# Shaping a nanobody against a Roadblock/LC7 protein

The target is a bacterial Roadblock/LC7 domain-containing protein: MIFQTVLDEIVQRAEGVLGVVIMGMDGIAIGEHIVDPSCSIQTVGIEYATAIKSIQNAAGSLSAGDVHEVIINTTSNVILLRLITPEYFVALAMTPDGNHGKARYLLRMAMPQLVEEFR

The starting nanobody, numbered sequentially along its chain: QVQLVESGGGLVQAGGSLRLSCAASGFTSDILITHWYRQAPGKEREWVAAIGSIDDITHYADSVKGRFTISRDNAKNTVYLQMNSLKPEDTAVYYCNVEEFPDSFTVRTYWGQGTQVTVSA

Co-folded model of the target and the binder:
Amino acid sequence: MIFQTVLDEIVQRAEGVLGVVIMGMDGIAIGEHIVDPSCSIQTVGIEYATAIKSIQNAAGSLSAGDVHEVIINTTSNVILLRLITPEYFVALAMTPDGNHGKARYLLRMAMPQLVEEFR
Amino acid sequence: QVQLVESGGGLVQAGGSLRLSCAASGFTSDILITHWYRQAPGKEREWVAAIGSIDDITHYADSVKGRFTISRDNAKNTVYLQMNSLKPEDTAVYYCNVEEFPDSFTVRTYWGQGTQVTVSA
């Protein structure tokens, strides 16, 4: 399954990943990889799906075009959200000192493969 | 100033081979993703292959896997697409696309002008 292969590669190659999920805006996960057992990556995805929808609505209201990524820096973690389609996204949670630059790079490496699966 | 120059396109018989080149200059970062895309007449642009600069990770579209090989020559700042066992369905304009990562928050995207590949039956 290409979804799981992509997630496994990202986790293998980026330091500081707590968990990663591919999820629809409906909150249904289609792939995940959990590194830290305390990371509730599906809950993270569900909560931020609502935020992504609000950002998409704002972008639409401002005629800004498609939302591609959202990066959320908090005291406890860094969340990388990357749209695959308007309806599906990757959510990746990292420690604050994780290599989020490399994680972001790896997500973008994977996007063409993921996009192909939804064509 | 960043420049991407594709070359190596042409007319070839089905079953033949071509090697495309994407020569790049002017980047300020060593962290790059290079893609090949192609666009056939009347169709949307389609992704073909990708190579990363960090770990030399390569990815291929299913339609070309096993026939195409993407590679990088860092000394020449050039990415190649070796296309073997070409089919008429591979006929398209092939575009080099580079994503540059100058820092953790910035991505810059560049496109070449394209090179025509025509595969005759």
């Amino acid at each position: 399954m290409i979804f799981q292969t992509v997630l496994d590669e990202i986790v293998q190659r980026a330091e500081g990943v707590l968990g990663v999920v591919i999820m629809g805006m409906d909150g249904i996960a289609i792939g995940e990889h959990i590194v830290d057992p305390s990371c509730s990556i599906q809950t993270v995805g569900i909560e931020y799906a609502t935020a992504i929808k609000s950002i998409q609505n704002a972008a639409g209201s401002l005629s800004a075009g498609d939302v591609h990524e959202v990066i959320i820096n908090t005291t406890s973690n860094v969340i990388l959200l990357r749209l695959i389609t308007p309806e599906y996204f990757v959510a990746l949670a990292m420690t604050p000192d994780g290599n989020h630059g490399k994680a972001r790079y790896l997500l973008r490496m994977a996007m063409p493969q993921l996009v192909e699966e939804f064509r | 100033q960043v420049q991407l120059v594709e070359s190596g396109g042409g007319l070839v018989q089905a079953g033949g081979s071509l090697r495309l080149s994407c020569a790049a200059s002017g980047f300020t970062s060593d962290i790059l993703i290079t893609h090949w895309y192609r666009q056939a007449p009347g169709k949307e642009r389609e992704w073909v292959a990708a190579i990363g600069s960090i770990d030399d990770i390569t990815h291929y579209a299913d339609s070309v896997k096993g026939r195409f090989t993407i590679s990088r020559d860092n000394a020449k700042n050039t990415v190649y697409l070796q296309m073997n066992s070409l089919k008429p369905e591979d006929t398209a304009v092939y575009y080099c696309n580079v994503e540059e990562f100058p820092d953790s928050f910035t991505v810059r995207t560049y496109w070449g002008q394209g090179t025509q590949v025509t595969v005759s039956a």

Every structure here is predicted, and every outcome reflects a computed interface score, not a measurement.

## 1. What happens with I33Q in CDR1 and F101G and S104G in CDR3?

The mutant is far inferior by the score, with no reliable placement on the target. The binder's I33 and F101 both rest against target Y105 and R108, and I33 also reaches target M109. Glutamine and glycine probably strip away that nonpolar cover, while added glycines may loosen CDR3.

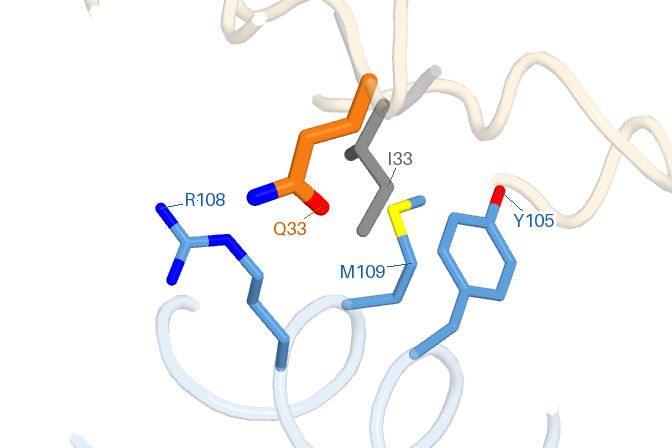
I33Q near target Y105, R108 and M109, with the old side chain gray, the new one orange and target residues blue. Only one of the repeated predictions is pictured each time, with dashes for its possible hydrogen bonds; some don't hold up in repeat predictions, and the text doesn't count them.

## 2. How do G52M and I54V in CDR2 fare with T109Q in CDR3?

The score ranks them far inferior, and the binding mode becomes uncertain. The binder's G52 grazes target Y105 and M109, where methionine may not fit. Valine trims I54, which lies against target K102 and Y105. The binder's T109 only brushes target R108.

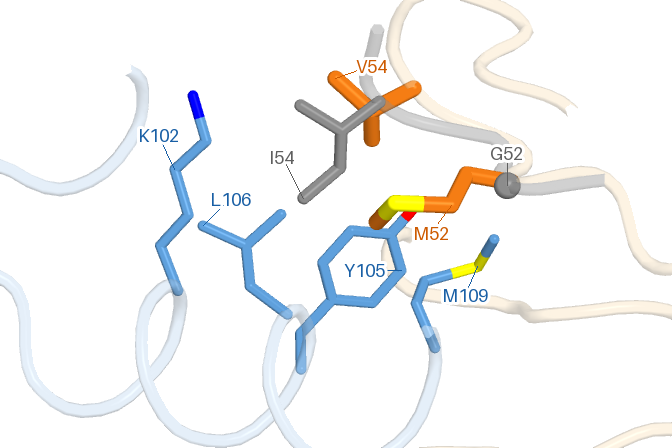
G52M and I54V overlaid on the earlier pose, near target K102, Y105, L106 and M109.

## 3. What about I33L and F101I, together with S104G?

This mutant too scores as far inferior and has no dependable pose. Both residues covering target Y105 and R108 stay hydrophobic, so shape may matter as well. However, S104G recurs from the first mutant and could contribute to both losses.

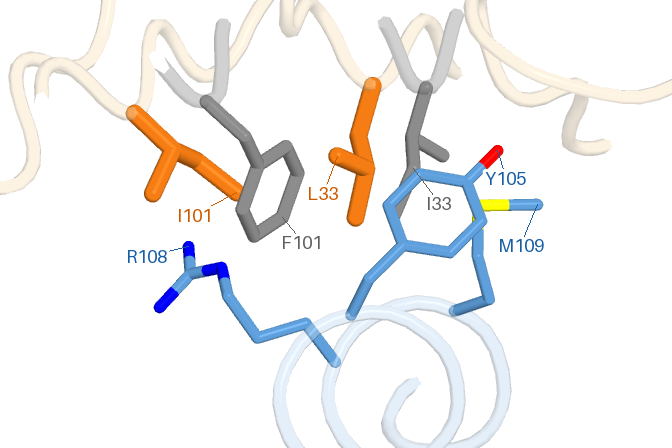
I33L and F101I near target Y105, R108 and M109.

## 4. What do D55L and H59N do in CDR2?

They are far inferior by the score, leaving the pose unresolved. The binder's D55 forms salt bridges with target R13 and K102, which leucine cannot do. Its H59 hydrogen-bonds to target E9 and the M109 backbone while lying against M109 and Q113; the shorter asparagine may not span these partners.

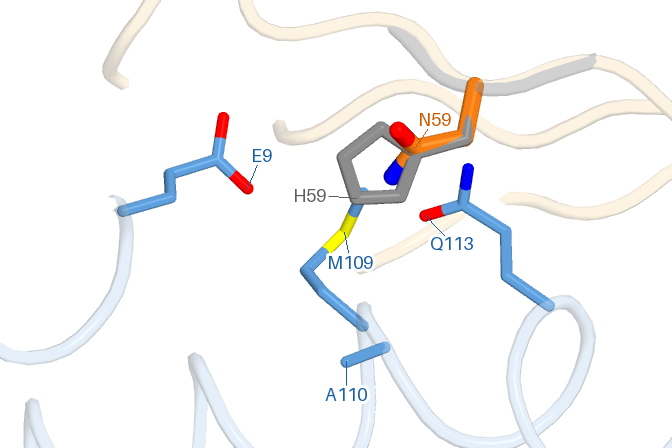
H59N overlaid on the earlier pose, near target E9, M109, A110 and Q113.

## 5. Where do G52D and F101V lead?

They give a far inferior score and no trustworthy complex. Aspartate may force a charge against target Y105 and M109, and valine offers much less surface than phenylalanine to target Y105 and R108.

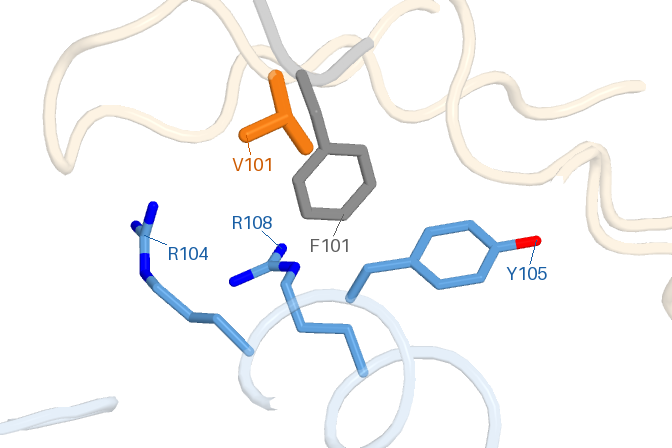
F101V overlaid on the earlier pose, near target R104, Y105 and R108.

## 6. How does S53M in CDR2 combine with F105L in CDR3?

The pair is inferior by the score. Binder position 53 loses its backbone hydrogen bond to target Y105, while binder L105 keeps the one to target R104. The binder's D55 gains a hydrogen bond to target Y105 but loses its salt bridge to R13, suggesting an unfavorable shift in CDR2.

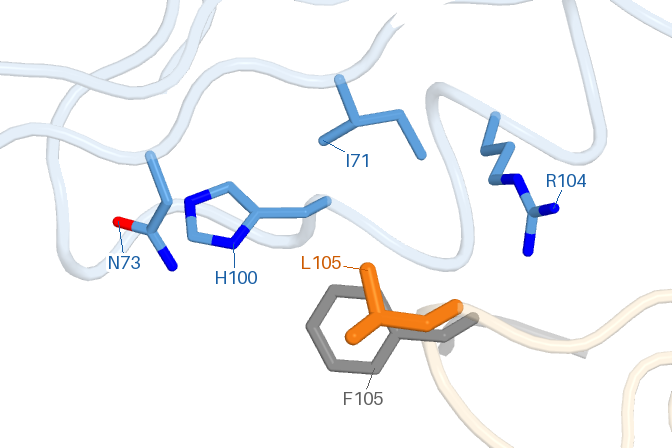
F105L near target I71, N73, H100 and R104.

## 7. What follows from G52L and I57H in CDR2?

By the score, the mutant is far inferior, and it cannot be placed with confidence. The binder's I57 nestles against target E9, R13 and M109, a site that may suit a polar ring poorly. Leucine at 52 could also crowd the interface.

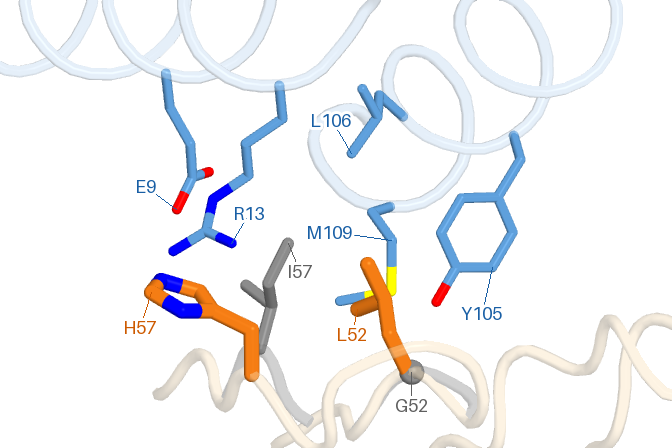
I57H and G52L overlaid on the earlier pose, near target E9, R13, Y105, L106 and M109.

## 8. What of S53F and H59A in CDR2, with V107W in CDR3?

These swaps score as far inferior, with no settled pose. Alanine removes the imidazole through which binder H59 engages target E9, M109 and Q113. Large rings may also be hard to fit where binder S53 meets target Y105 and binder V107 meets target R108.

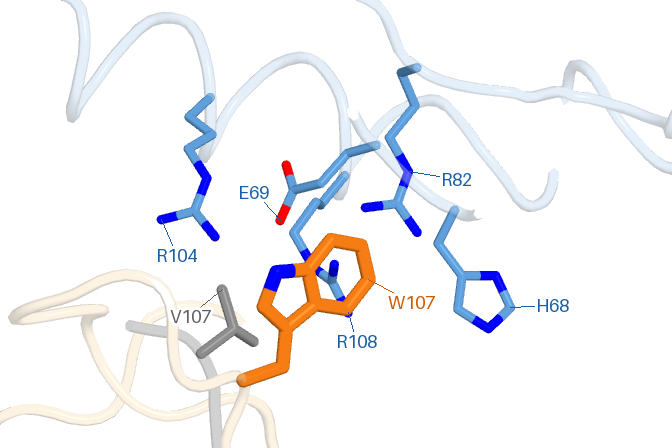
V107W overlaid on the earlier pose, near target H68, E69, R82, R104 and R108.

## 9. How does the nanobody respond to S53T and S104E?

The mutant is superior by the score and replaces the starting design as the parent sequence. Binder T53 and E104 keep their backbone hydrogen bonds to target Y105 and R104, respectively. The binder's L32 gains one to target Y105, while its I57 loses contact with target E9. Glutamate might suit this basic region, but it forms no salt bridge, and the contacts leave the gain largely unexplained.

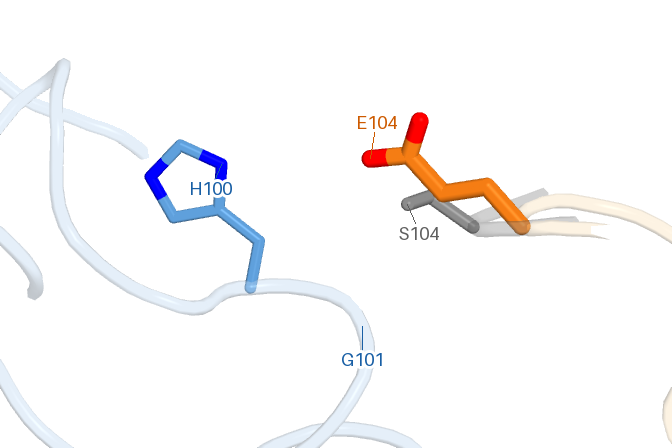
S104E near target H100 and G101.

## 10. What changes with I57L and T58I in CDR2?

The score rates this pair superior, and both swaps join the parent sequence. Binder L57 reaches target E9 as well as R13 and M109, so leucine's branching may fit better. Binder position 58 still only skims target M109, and binder L32 loses its new hydrogen bond.

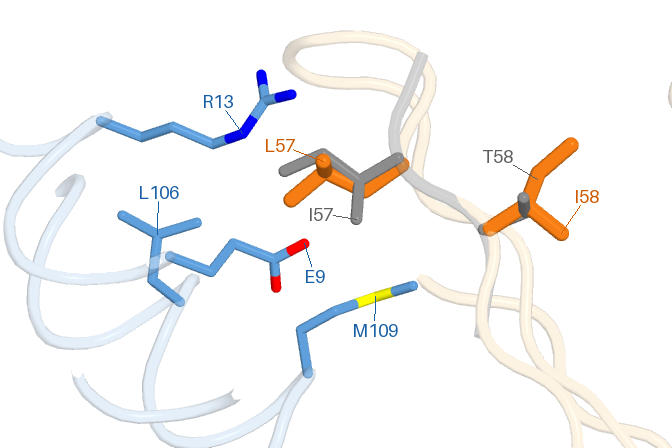
I57L and T58I near target E9, R13, L106 and M109.

## 11. What do T53Q and L57T bring to CDR2?

The result is far inferior by the score. Binder Q53 keeps the backbone bond to target Y105. Binder T57 hydrogen-bonds to target R13 and still touches M109, but stops packing against E9 and R13. The binder's I54 also loses a backbone bond to target Y105, and its D55 loses packing against target R13. One new polar contact apparently cannot repay a looser fit.

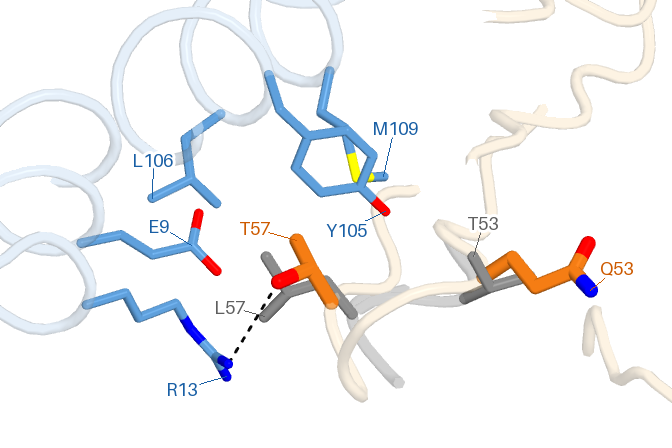
L57T and T53Q near target E9, R13, Y105, L106 and M109.

## 12. How does L32T in CDR1 fare with G52S and D55N?

The trio ranks as far inferior, and its pose is unreliable. Asparagine resembles binder D55 in size but lacks the charge that pairs with target R13 and K102. Even serine might crowd position 52. The binder's L32 has only marginal contact with target Y105 to lose.

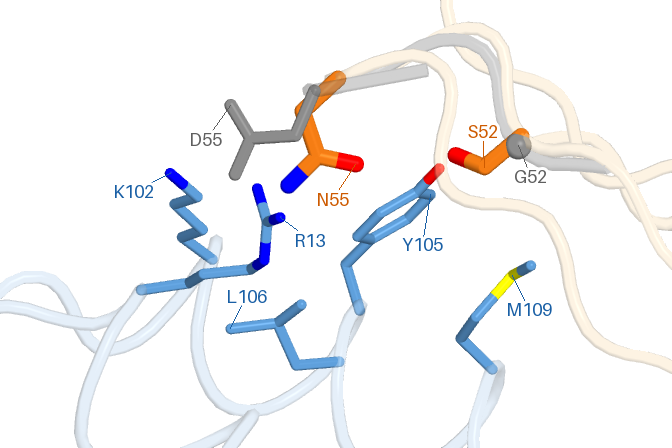
D55N and G52S overlaid on the earlier pose, near target R13, K102, Y105, L106 and M109.

## 13. What results from D55T, L57F and E104Y?

Far inferior by the score, this mutant has no credible placement. Threonine gives up binder D55's salt bridges, and phenylalanine may be too bulky beside target E9, R13 and M109. Binder E104 bonds to target R104 through backbone, so tyrosine's effect is unclear.

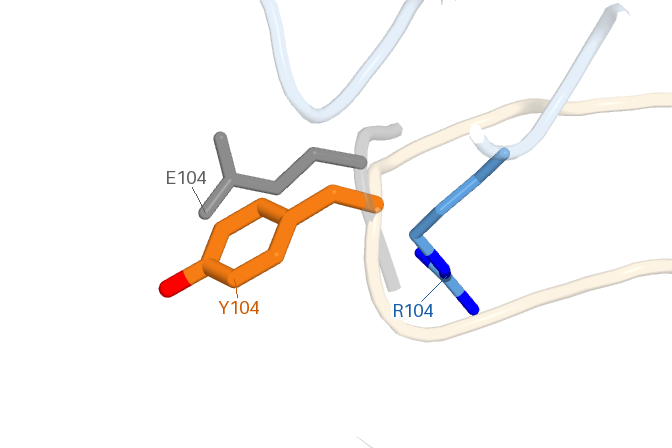
E104Y overlaid on the earlier pose, near target R104.

## 14. What about L32S and H35Y in CDR1, with F105I in CDR3?

This mutant is superior by the score and becomes the parent sequence. Binder Y35 keeps histidine's contact with target P112 and, being longer, hydrogen-bonds to the target R108 backbone. Binder I105 restores a backbone bond to target R104, which F105 in the parent sequence merely grazes. Binder S32 stays peripheral. Either new bond could help.

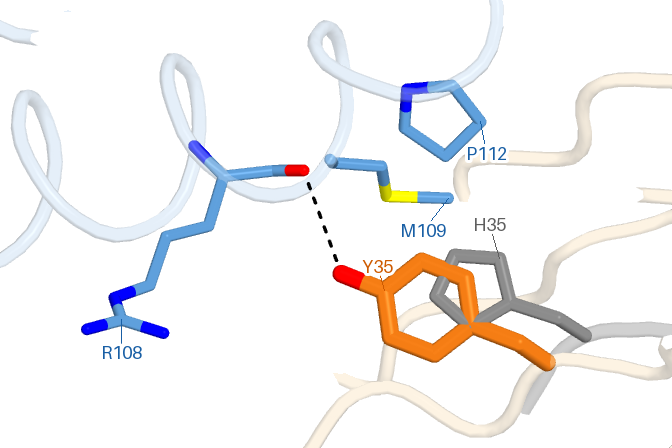
H35Y near target R108, M109 and P112.

## 15. How do I31Q in CDR1 and G52T in CDR2 turn out?

The score marks them far inferior, with the pose in doubt. Glutamine replaces the nonpolar side chain that binder I31 lays against target Y105. Every mutant replacing binder G52 fares this badly, suggesting limited room or a backbone shape that needs glycine, although each carries other swaps.

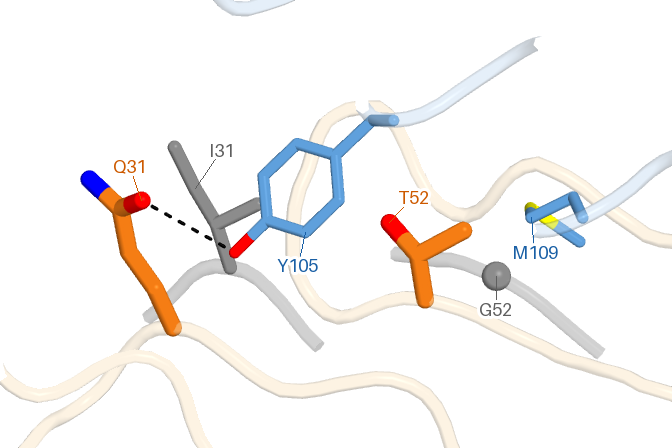
G52T and I31Q overlaid on the earlier pose, near target Y105 and M109.

## 16. What if Y35H, L57I and I105F restore the starting residues?

The mutant is inferior by the score. Binder H35 still touches target P112 but loses the bond to the R108 backbone, and binder I57 no longer reaches target E9. Binder F105 keeps its backbone bond to target R104, so positions 35 and 57 are the likelier causes.

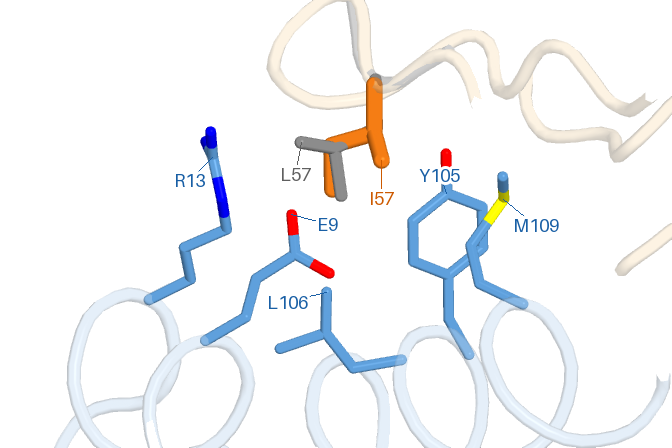
L57I near target E9, R13, Y105, L106 and M109.

## What does this target want from a binder?

The best design is mutant 14, carrying L32S, H35Y, S53T, I57L, T58I, S104E and F105I. It is far superior to the start by the score, with a confidently predicted interface.

Its sequence: QVQLVESGGGLVQAGGSLRLSCAASGFTSDISITYWYRQAPGKEREWVAAIGTIDDLIHYADSVKGRFTISRDNAKNTVYLQMNSLKPEDTAVYYCNVEEFPDEITVRTYWGQGTQVTVSA

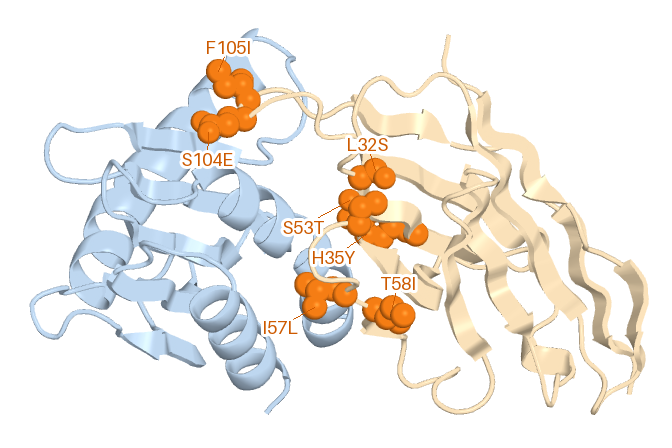
The final complex, with the target pale blue, the binder pale orange and side chains that differ from the start as orange spheres.

The predictions favor nonpolar cover over the target helix bearing Y105, R108 and M109, supplied by binder I31, I33, I54, F101 and V107. Binder L57 fits against target E9, R13 and M109, and framework W47 against target P112 and Q113.

Around this core, they favor acids facing the target's basic residues: binder D55 with R13 and K102, E99 with R108, and E44 with R119. Hydrogen-bonding rings suit binder positions 35 and 59, with tyrosine reaching the target R108 backbone and histidine reaching target E9, Q113 and the M109 backbone. Binder T53 and I54 make backbone bonds to target Y105, as binder E104 and I105 do to target R104.

The predictions argue against replacing binder G52 or H59, neutralizing D55, shrinking F101, or putting polar or aromatic side chains at 57. Because every mutant combines swaps, each of these preferences remains an inference.